# Side-chain changes in a minibinder against a fungal phosphatase-domain protein

The target was a fungal phosphotyrosine protein phosphatase I domain-containing protein.

Target sequence: MKVAFVCLGNICRSPMAEAVFQHIINEKGLGDSVHVESFGTANYHVGDKPDYRTIATCKRHGIPINHRGQQIKPKHFKEFDFILCMDESNLYNLKRIQPNDSKAKVMLFGEYSTDGKYDKIVDDPYYGGEDGFEACYNQCVHFTENFIKQEL

Starting binder sequence: DQARRAAMFEAALAAVMDRYPNDKEKGLEALAEVLRRFRAEGGLTANQERKGKALQERKEESGRWPPLV

The two are predicted to dock like this:
């Protein structure tokens, strides 16, 4: 199974989602069953390390992160089984570039929210305080655990 | 509809930033127009309002835009 996480710039939200997902699937002994990457809809940060607050948040939770920004391309829609994005803008932009012969299920990561506890939208935390990055982390954990239960 | 509006807001911000990378006054005027238009046509989310405020403050302070992420 191949899973891609997508946000705008691929330095804040989607690298965190990738790192959290990779860590949890490894803890559950599923690391050989799932391949995970992350991408941006834009090319603004291709080659860049994640935002320092994303790195710091992952470090506080004991989660390894080693990533460079990359842009999603039409070919990835034929490569990945799931393309999970963070917000409505990501979703709209992905649907516009999705090729007719795509096999990927393109949807919000937050569709795996249960019990109404977490917002389905993973908001851009860049312009807020550290609380936004921690909120993003908590959403990523919750959605990942439910993804594993439902899809693996 | 909500997904389209969110994407149009992001595109409008990107267009202002691309058009006025170094012009503080015109950049601030264009940003204010985008914010006014979207507020009038259905409102902005709290996150979108925060983004707009941060872009305005950074442009006022330094004449430069913060990155889109």
């Amino acid at each position: 199974m191949k899973v891609a996480f997508v946000c705008l710039g691929n330095i804040c939200r989607s690298p965190m989602a990738e790192a959290v997902f990779q860590h949890i699937i490894n803890e559950k002994g599923l690391g050989d069953s799932v391949h995970v990457e992350s991408f941006g809809t834009a090319n603004y940060h291709v080659g860049d390390k994640p935002d320092y607050r994303t790195i710091a948040t992952c470090k506080r939770h004991g989660i390894p992160i080693n990533h460079r920004g990359q842009q999603i391309k039409p070919k990835h829609f034929k490569e990945f089984d799931f393309i999970l994005c963070m917000d409505e803008s990501n979703l709209y932009n992905l649907k516009r570039i999705q090729p007719n012969d795509s096999k990927a299920k393109v949807m919000l990561f937050g569709e795996y929210s249960t019990d109404g506890k977490y917002d389905k939208i993973v908001d851009d935390p860049y312009y807020g305080g550290e609380d936004g990055f921690e909120a993003c982390y908590n959403q990523c954990v919750h959605f990942t655990e439910n993804f594993i239960k439902q899809e693996l | 509809d909500q997904a389209r509006r969110a994407a149009m807001f992001e595109a409008a911000l990107a267009a202002v930033m691309d058009r006025y990378p170094n012009d503080k006054e015109k950049g601030l005027e264009a940003l204010a127009e985008v914010l006014r238009r979207f507020r009038a046509e259905g409102g902005l989310t709290a996150n979108q309002e925060r983004k707009g405020k941060a872009l305005q403050e950074r442009k006022e302070e330094s004449g430069r835009w913060p990155p889109l992420v």

All structures and outcomes here were computed predictions, and no binding was measured.

## Leu55Ile

Leu55, in the binder's third helix, only grazed the target's Tyr127. The isoleucine mutant scored about level with its parent, the starting design, and was set aside. Ile55 rested more fully against Tyr127, while binder Asn47 moved its hydrogen bond from the target's Asp124 backbone to Asp123, apparently for no net gain.

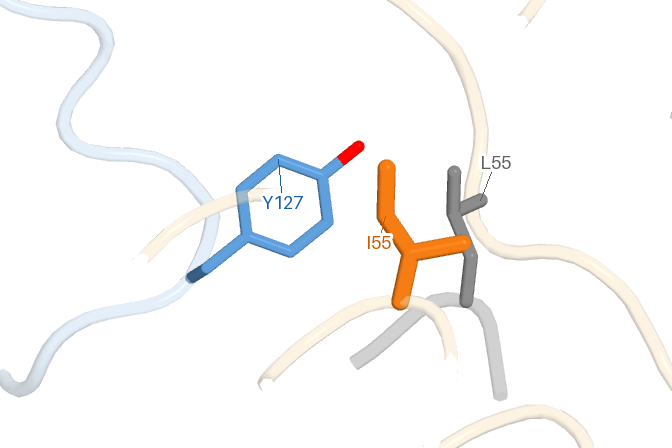
Leu55Ile beside target Tyr127, with the old side chain gray, the new one orange and the target residue blue. Only one of the repeated predictions is pictured each time, with dashes for its possible hydrogen bonds; the text counts only contacts that most of the models share.

## Ala6Gln + Glu10Tyr + Lys51Met

In the binder's first helix, Ala6 lay against target Glu88 and Ser89, and Glu10 brushed Leu8 and Ser89. In its third, Lys51 formed a salt bridge with target Asp124 and leaned on Tyr127. This mutant scored far below the parent and could not be placed reliably on the target. Methionine cannot form that salt bridge, but added bulk in the first helix may also have hurt.

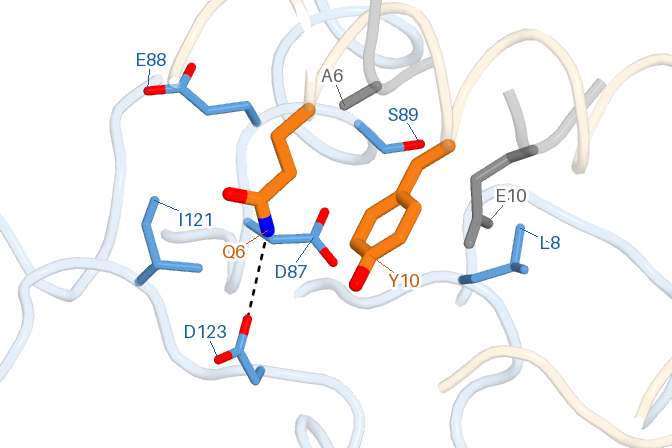
Ala6Gln and Glu10Tyr with target residues including Leu8, Asp87, Glu88 and Ser89.

## Ala6Asn + Ala7Thr + Leu68Ile

Binder Ala6 and Ala7 together touched target Glu88, Ser89 and Tyr92. Leu68, in the binder's tail, met target Tyr44 and hydrogen-bonded through its backbone to His45. The combination fell far below the parent, with no dependable binding mode. Crowding at the alanines was plausible, though no change was tested separately.

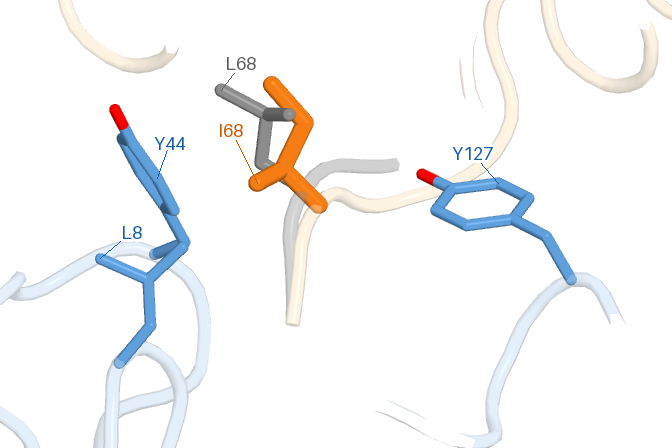
Leu68Ile with target Leu8, Tyr44 and Tyr127.

## Asn47His

From the binder's third helix, Asn47 touched target Asp123 and hydrogen-bonded to the Asp124 backbone. Histidine scored below the parent. It contacted target Ile121 and hydrogen-bonded to Asp123, which also gained a salt bridge from binder Arg50. These additions seemingly did not make up for the lost backbone bond.

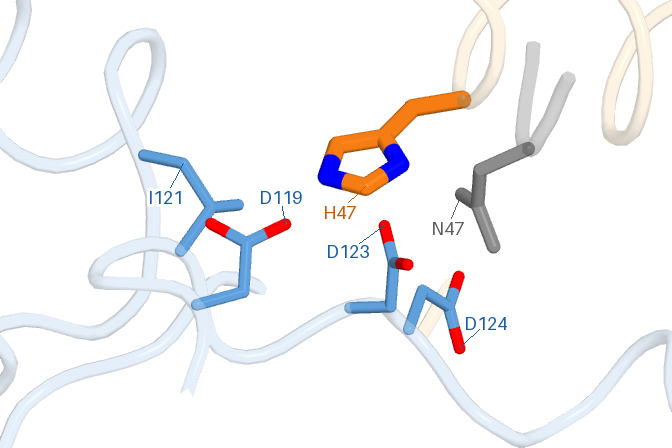
Asn47His with target Asp119, Ile121, Asp123 and Asp124.

## Gln2Arg

Gln2, near the start of the binder's first helix, scarcely reached target Glu88. The arginine mutant scored above the parent and replaced it. Arg2 lay along Glu88 and formed a salt bridge with it, so the gain probably came from pairing a long, positive side chain with that acid.

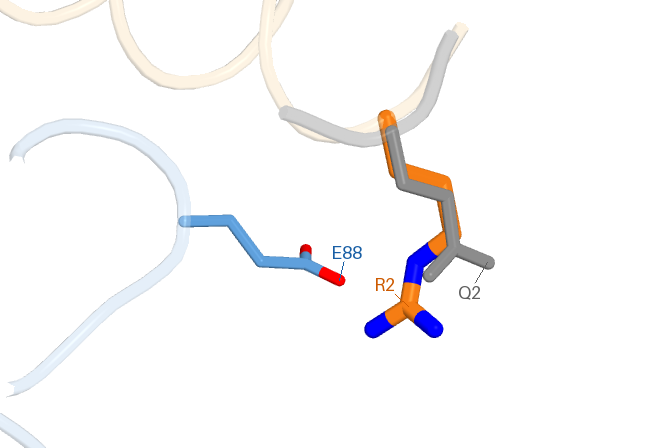
Gln2Arg beside target Glu88.

## Glu10Gln

Binder Glu10 sat near another negative charge, the target's Asp87. With glutamine there, the design scored below the parent. Gln10 removed the like-charge pairing and settled against target Leu8, so the contacts did not explain the decline.

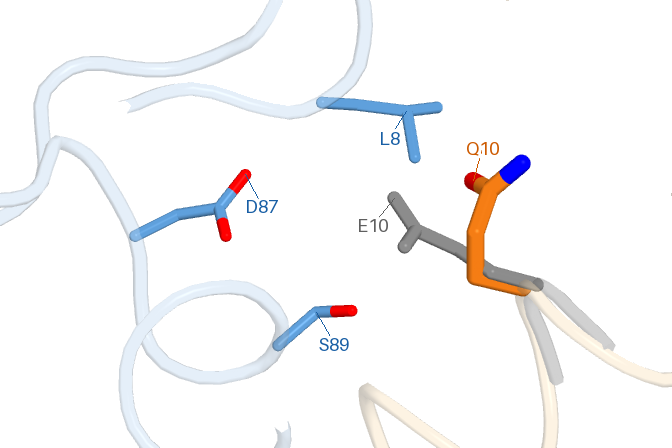
Glu10Gln with target Leu8, Asp87 and Ser89.

## Lys26Ala

Lys26, in the binder's second helix, had no consistent contact with the target. The mutant scored on a par with the parent and was not kept. Alanine made no lasting contact either, which suggested that this position mattered little to the interface.

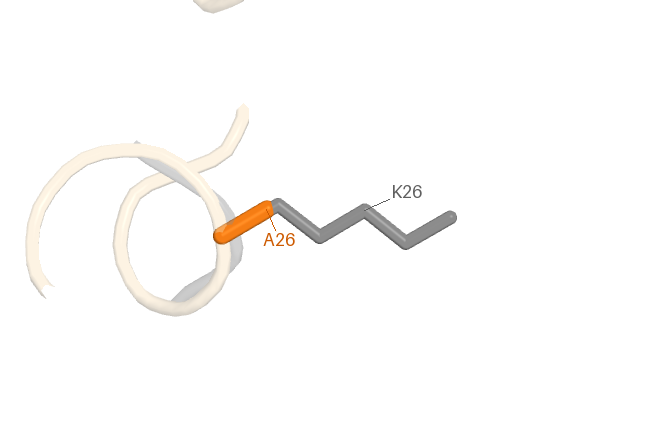
Lys26Ala, with no target residue close enough to draw.

## Glu61Lys

Glu61 lay in the binder's third helix, off the interface. Reversing its charge left the design about even with the parent, which stayed in place. Lys61 likewise found no partner on the target.

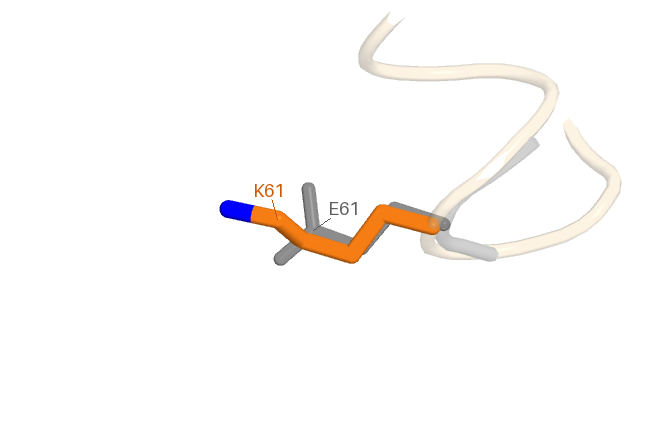
Glu61Lys, with no target residue nearby.

## Glu10Phe + Asn47Gln + Leu55Met

Binder Glu10 lay near target Asp87, binder Asn47 engaged Asp123 and the Asp124 backbone, and binder Leu55 rested on Tyr127 in this parent. Together the changes scored far below the parent, and the binder's placement became uncertain. A longer side chain at position 47 might have broken the backbone hydrogen bond, but the cause was not isolated.

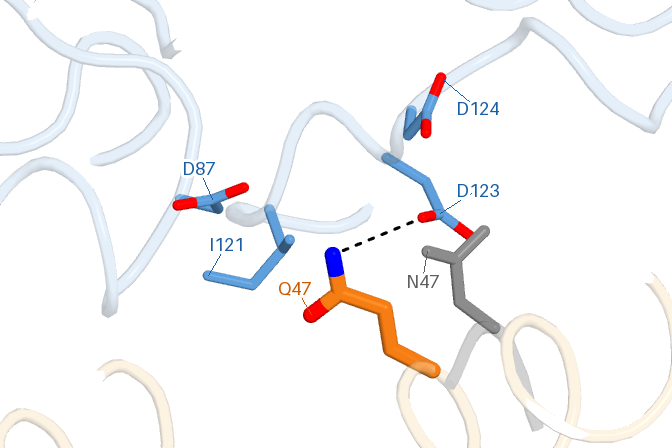
Asn47Gln with target Asp87, Ile121, Asp123 and Asp124.

## Leu55Met

This mutant changed only binder Leu55, which leaned on target Tyr127. It scored much like the parent and was not adopted. Methionine merely skimmed the ring, suggesting that close packing here was dispensable and that this change alone did not account for the preceding drop.

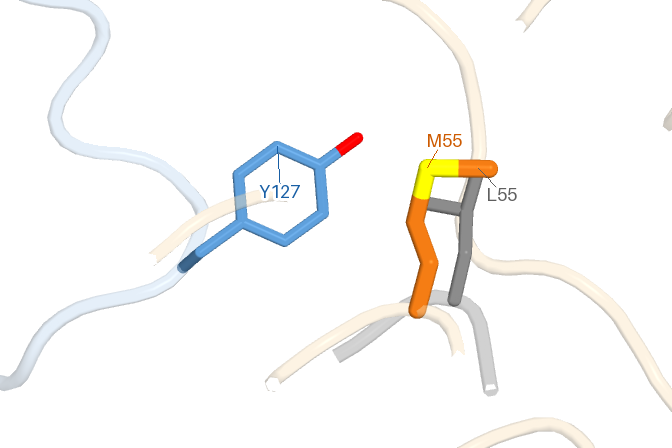
Leu55Met beside target Tyr127.

## Arg36Glu

Arg36, in the binder's second helix, had no regular partner on the target. Glutamate scored roughly level, so the parent was retained. The new side chain also stayed clear of the interface.

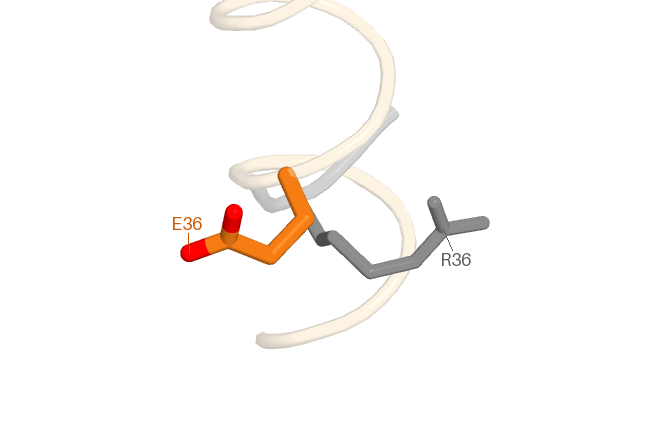
Arg36Glu, with no target residue in range.

## Ala3Ser

Ala3, in the binder's first helix, touched target Glu88. The serine mutant roughly matched the parent and was left behind. Ser3 hydrogen-bonded to Glu88 and touched both it and target Tyr92, but binder Arg2 lost its packing against Glu88, perhaps cancelling the benefit.

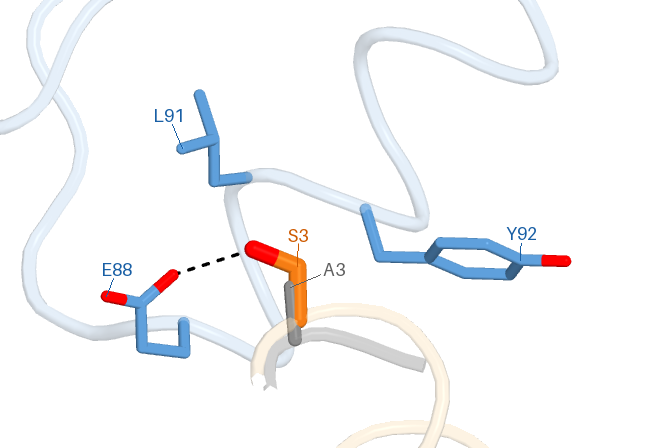
Ala3Ser with target Glu88, Leu91 and Tyr92.

## Glu10Gln + Glu61Lys + Pro66Leu

In the binder, Glu10 sat near target Asp87, Glu61 lay off the interface, and the tail residue Pro66 touched target Tyr127. This mutant scored above the parent, and all three changes were carried forward. Gln10 met target Leu8, Lys61 remained unengaged, and Leu66 spanned target Tyr126 and Tyr127. Since Glu10Gln alone had hurt and Glu61Lys alone had been neutral, leucine's broader contact with the aromatic rings was the likeliest source of the gain, although the changes may have acted jointly.

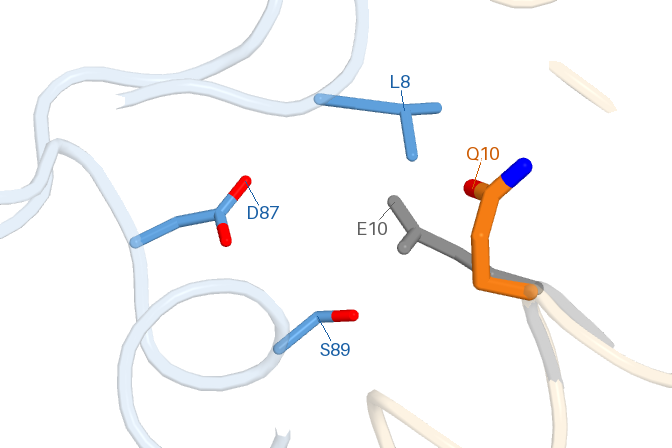
Glu10Gln with target Leu8, Asp87 and Ser89.

## Gln10Arg + Ala14Ile + Val69Met

In the binder's first helix, Gln10 touched target Leu8 and Ala14 grazed target Tyr44. The binder's last residue, Val69, nestled among target Ile11, Cys12, His45 and Tyr126, with a backbone-to-backbone hydrogen bond to Gly9. The mutant landed far below the parent and yielded no trustworthy arrangement of the complex. Methionine may have overfilled the valine's pocket, but either of the other larger residues could have contributed.

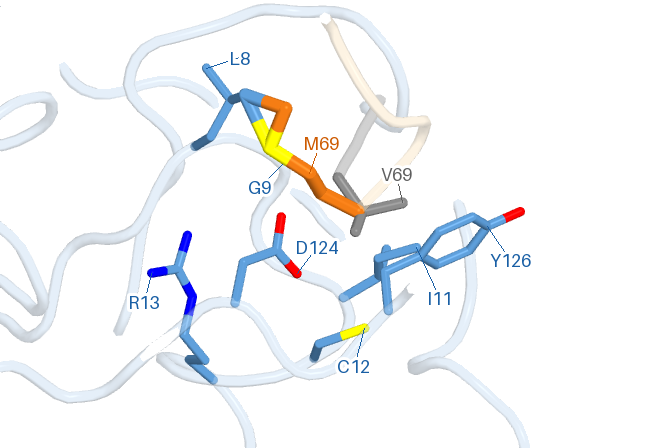
Val69Met with target residues including Gly9, Ile11, Cys12 and Tyr126.

## Ser62Thr

Ser62, in the binder's third helix, made no persistent contact with the target. Threonine scored above the parent, and this mutant became the new parent. Thr62 was no more engaged than serine, so the contacts offered no explanation.

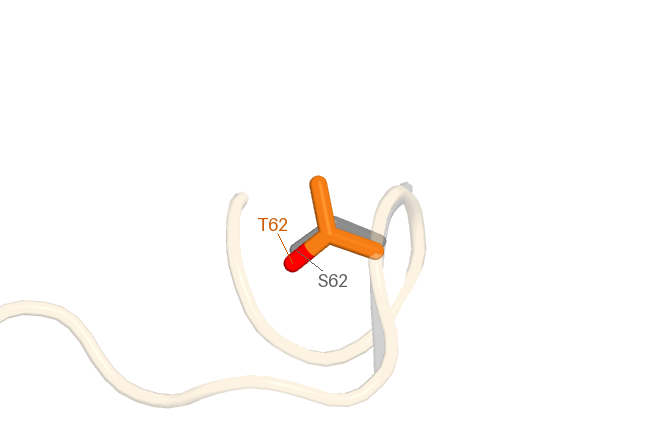
Ser62Thr, with no target residue near enough to show.

## Asn22Asp

Asn22 occupied a binder loop outside the interface. The aspartate mutant scored about the same as the parent and was not retained. Its added negative charge found no target partner, consistent with the lack of effect.

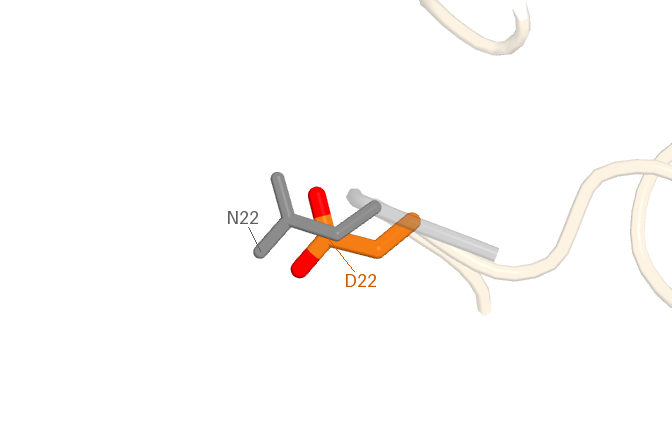
Asn22Asp, with no target residue close by.

## Arg36Glu

The change at binder Arg36, still without a stable target contact, was repeated on the current parent. This time the mutant scored below the parent. Glu36 also stayed off the target, leaving the drop unexplained, but the result showed that a change tolerated in one background could carry a cost in another.

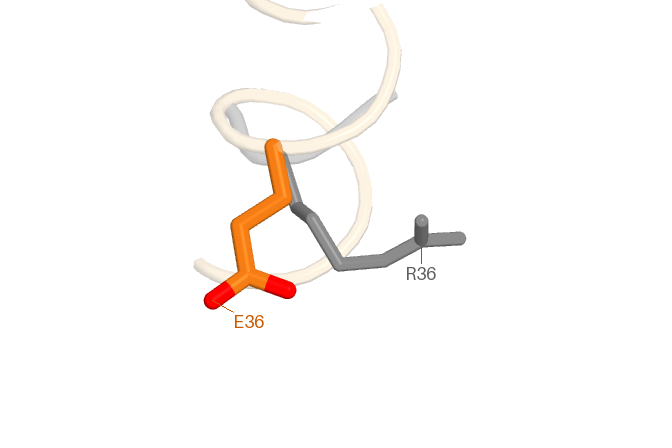
Arg36Glu, with no target residue within drawing distance.

## Ala7Ser

Ala7, in the binder's first helix, sat against target Tyr92. Serine put the design far below the parent, even though it kept that contact and added a hydrogen bond to target Asn93. One possible reason was that stripping water from a hydroxyl beside the ring cost more than the new bond returned.

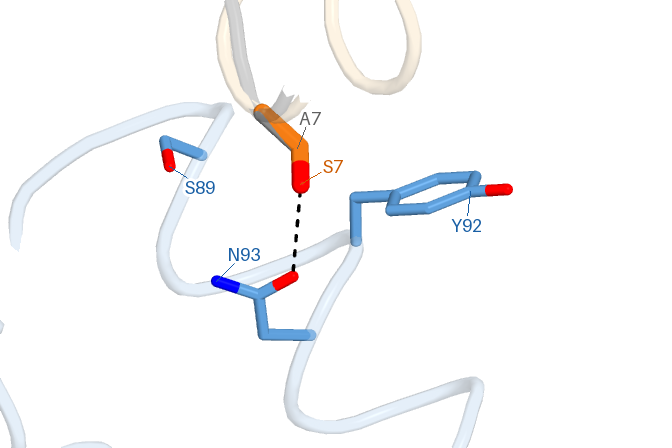
Ala7Ser with target Ser89, Tyr92 and Asn93.

## Leu55Tyr

In this parent, binder Leu55 made only glancing contact with target Tyr127. The tyrosine mutant scored far below the parent. Tyr55 pressed against Tyr127 and hydrogen-bonded to it, but binder Lys51 lost its salt bridge to target Asp124. The large ring probably disturbed that pairing in a way the smaller isoleucine and methionine had not.

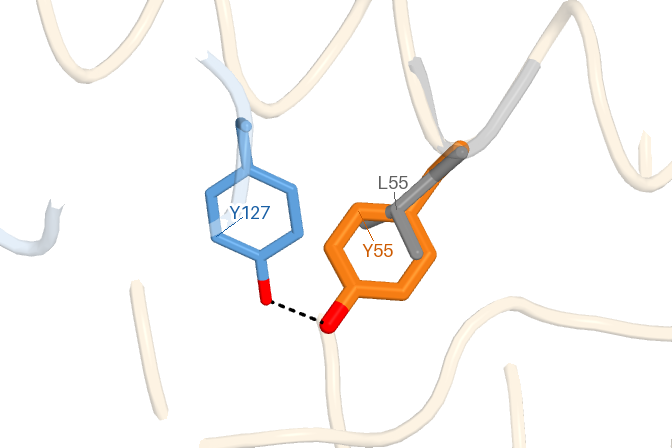
Leu55Tyr beside target Tyr127.

## The final design

The best design combined Gln2Arg + Glu10Gln + Glu61Lys + Ser62Thr + Pro66Leu. It scored far above the start, and its interface was predicted with confidence.

Final sequence: DRARRAAMFQAALAAVMDRYPNDKEKGLEALAEVLRRFRAEGGLTANQERKGKALQERKEKTGRWLPLV

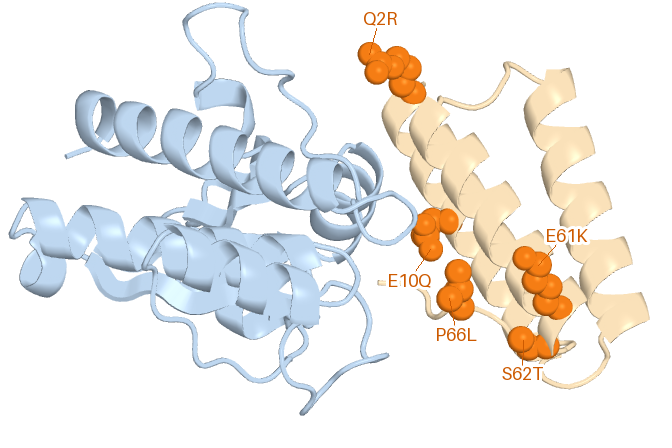
The final complex, with the target pale blue, the binder pale orange and the changed side chains as orange spheres.

## What this target wants from a binder

In the binder's first helix, the predictions favored arginine at position 2 to pair with target Glu88, and alanine at 7 against target Tyr92. Position 3 accepted alanine or serine. Ala6 stayed small beside target Glu88 and Ser89, though larger residues were tried only in combinations.

In the third helix, the predictions favored Asn47 and Lys51, which held the backbone and charge of target Asp124, respectively. Position 55 tolerated leucine, isoleucine or methionine. The favored tail was nonpolar, with Leu66 and Pro67 at target Tyr126 and Tyr127, Leu68 at target Tyr44, and Val69 in the pocket by target Ile11 and Cys12. Backbone hydrogen bonds also anchored this tail. Threonine was preferred at binder position 62 for no evident reason.

The predictions argued against serine at binder position 7, histidine at 47, tyrosine at 55, Glu10Gln on its own, and Arg36Glu in the final background. They also disfavored the combinations that enlarged first-helix residues while altering Asn47, Lys51, Leu68 or Val69. A new hydrogen bond was not enough to lift a design, particularly when it came at the expense of an interaction with target Asp124.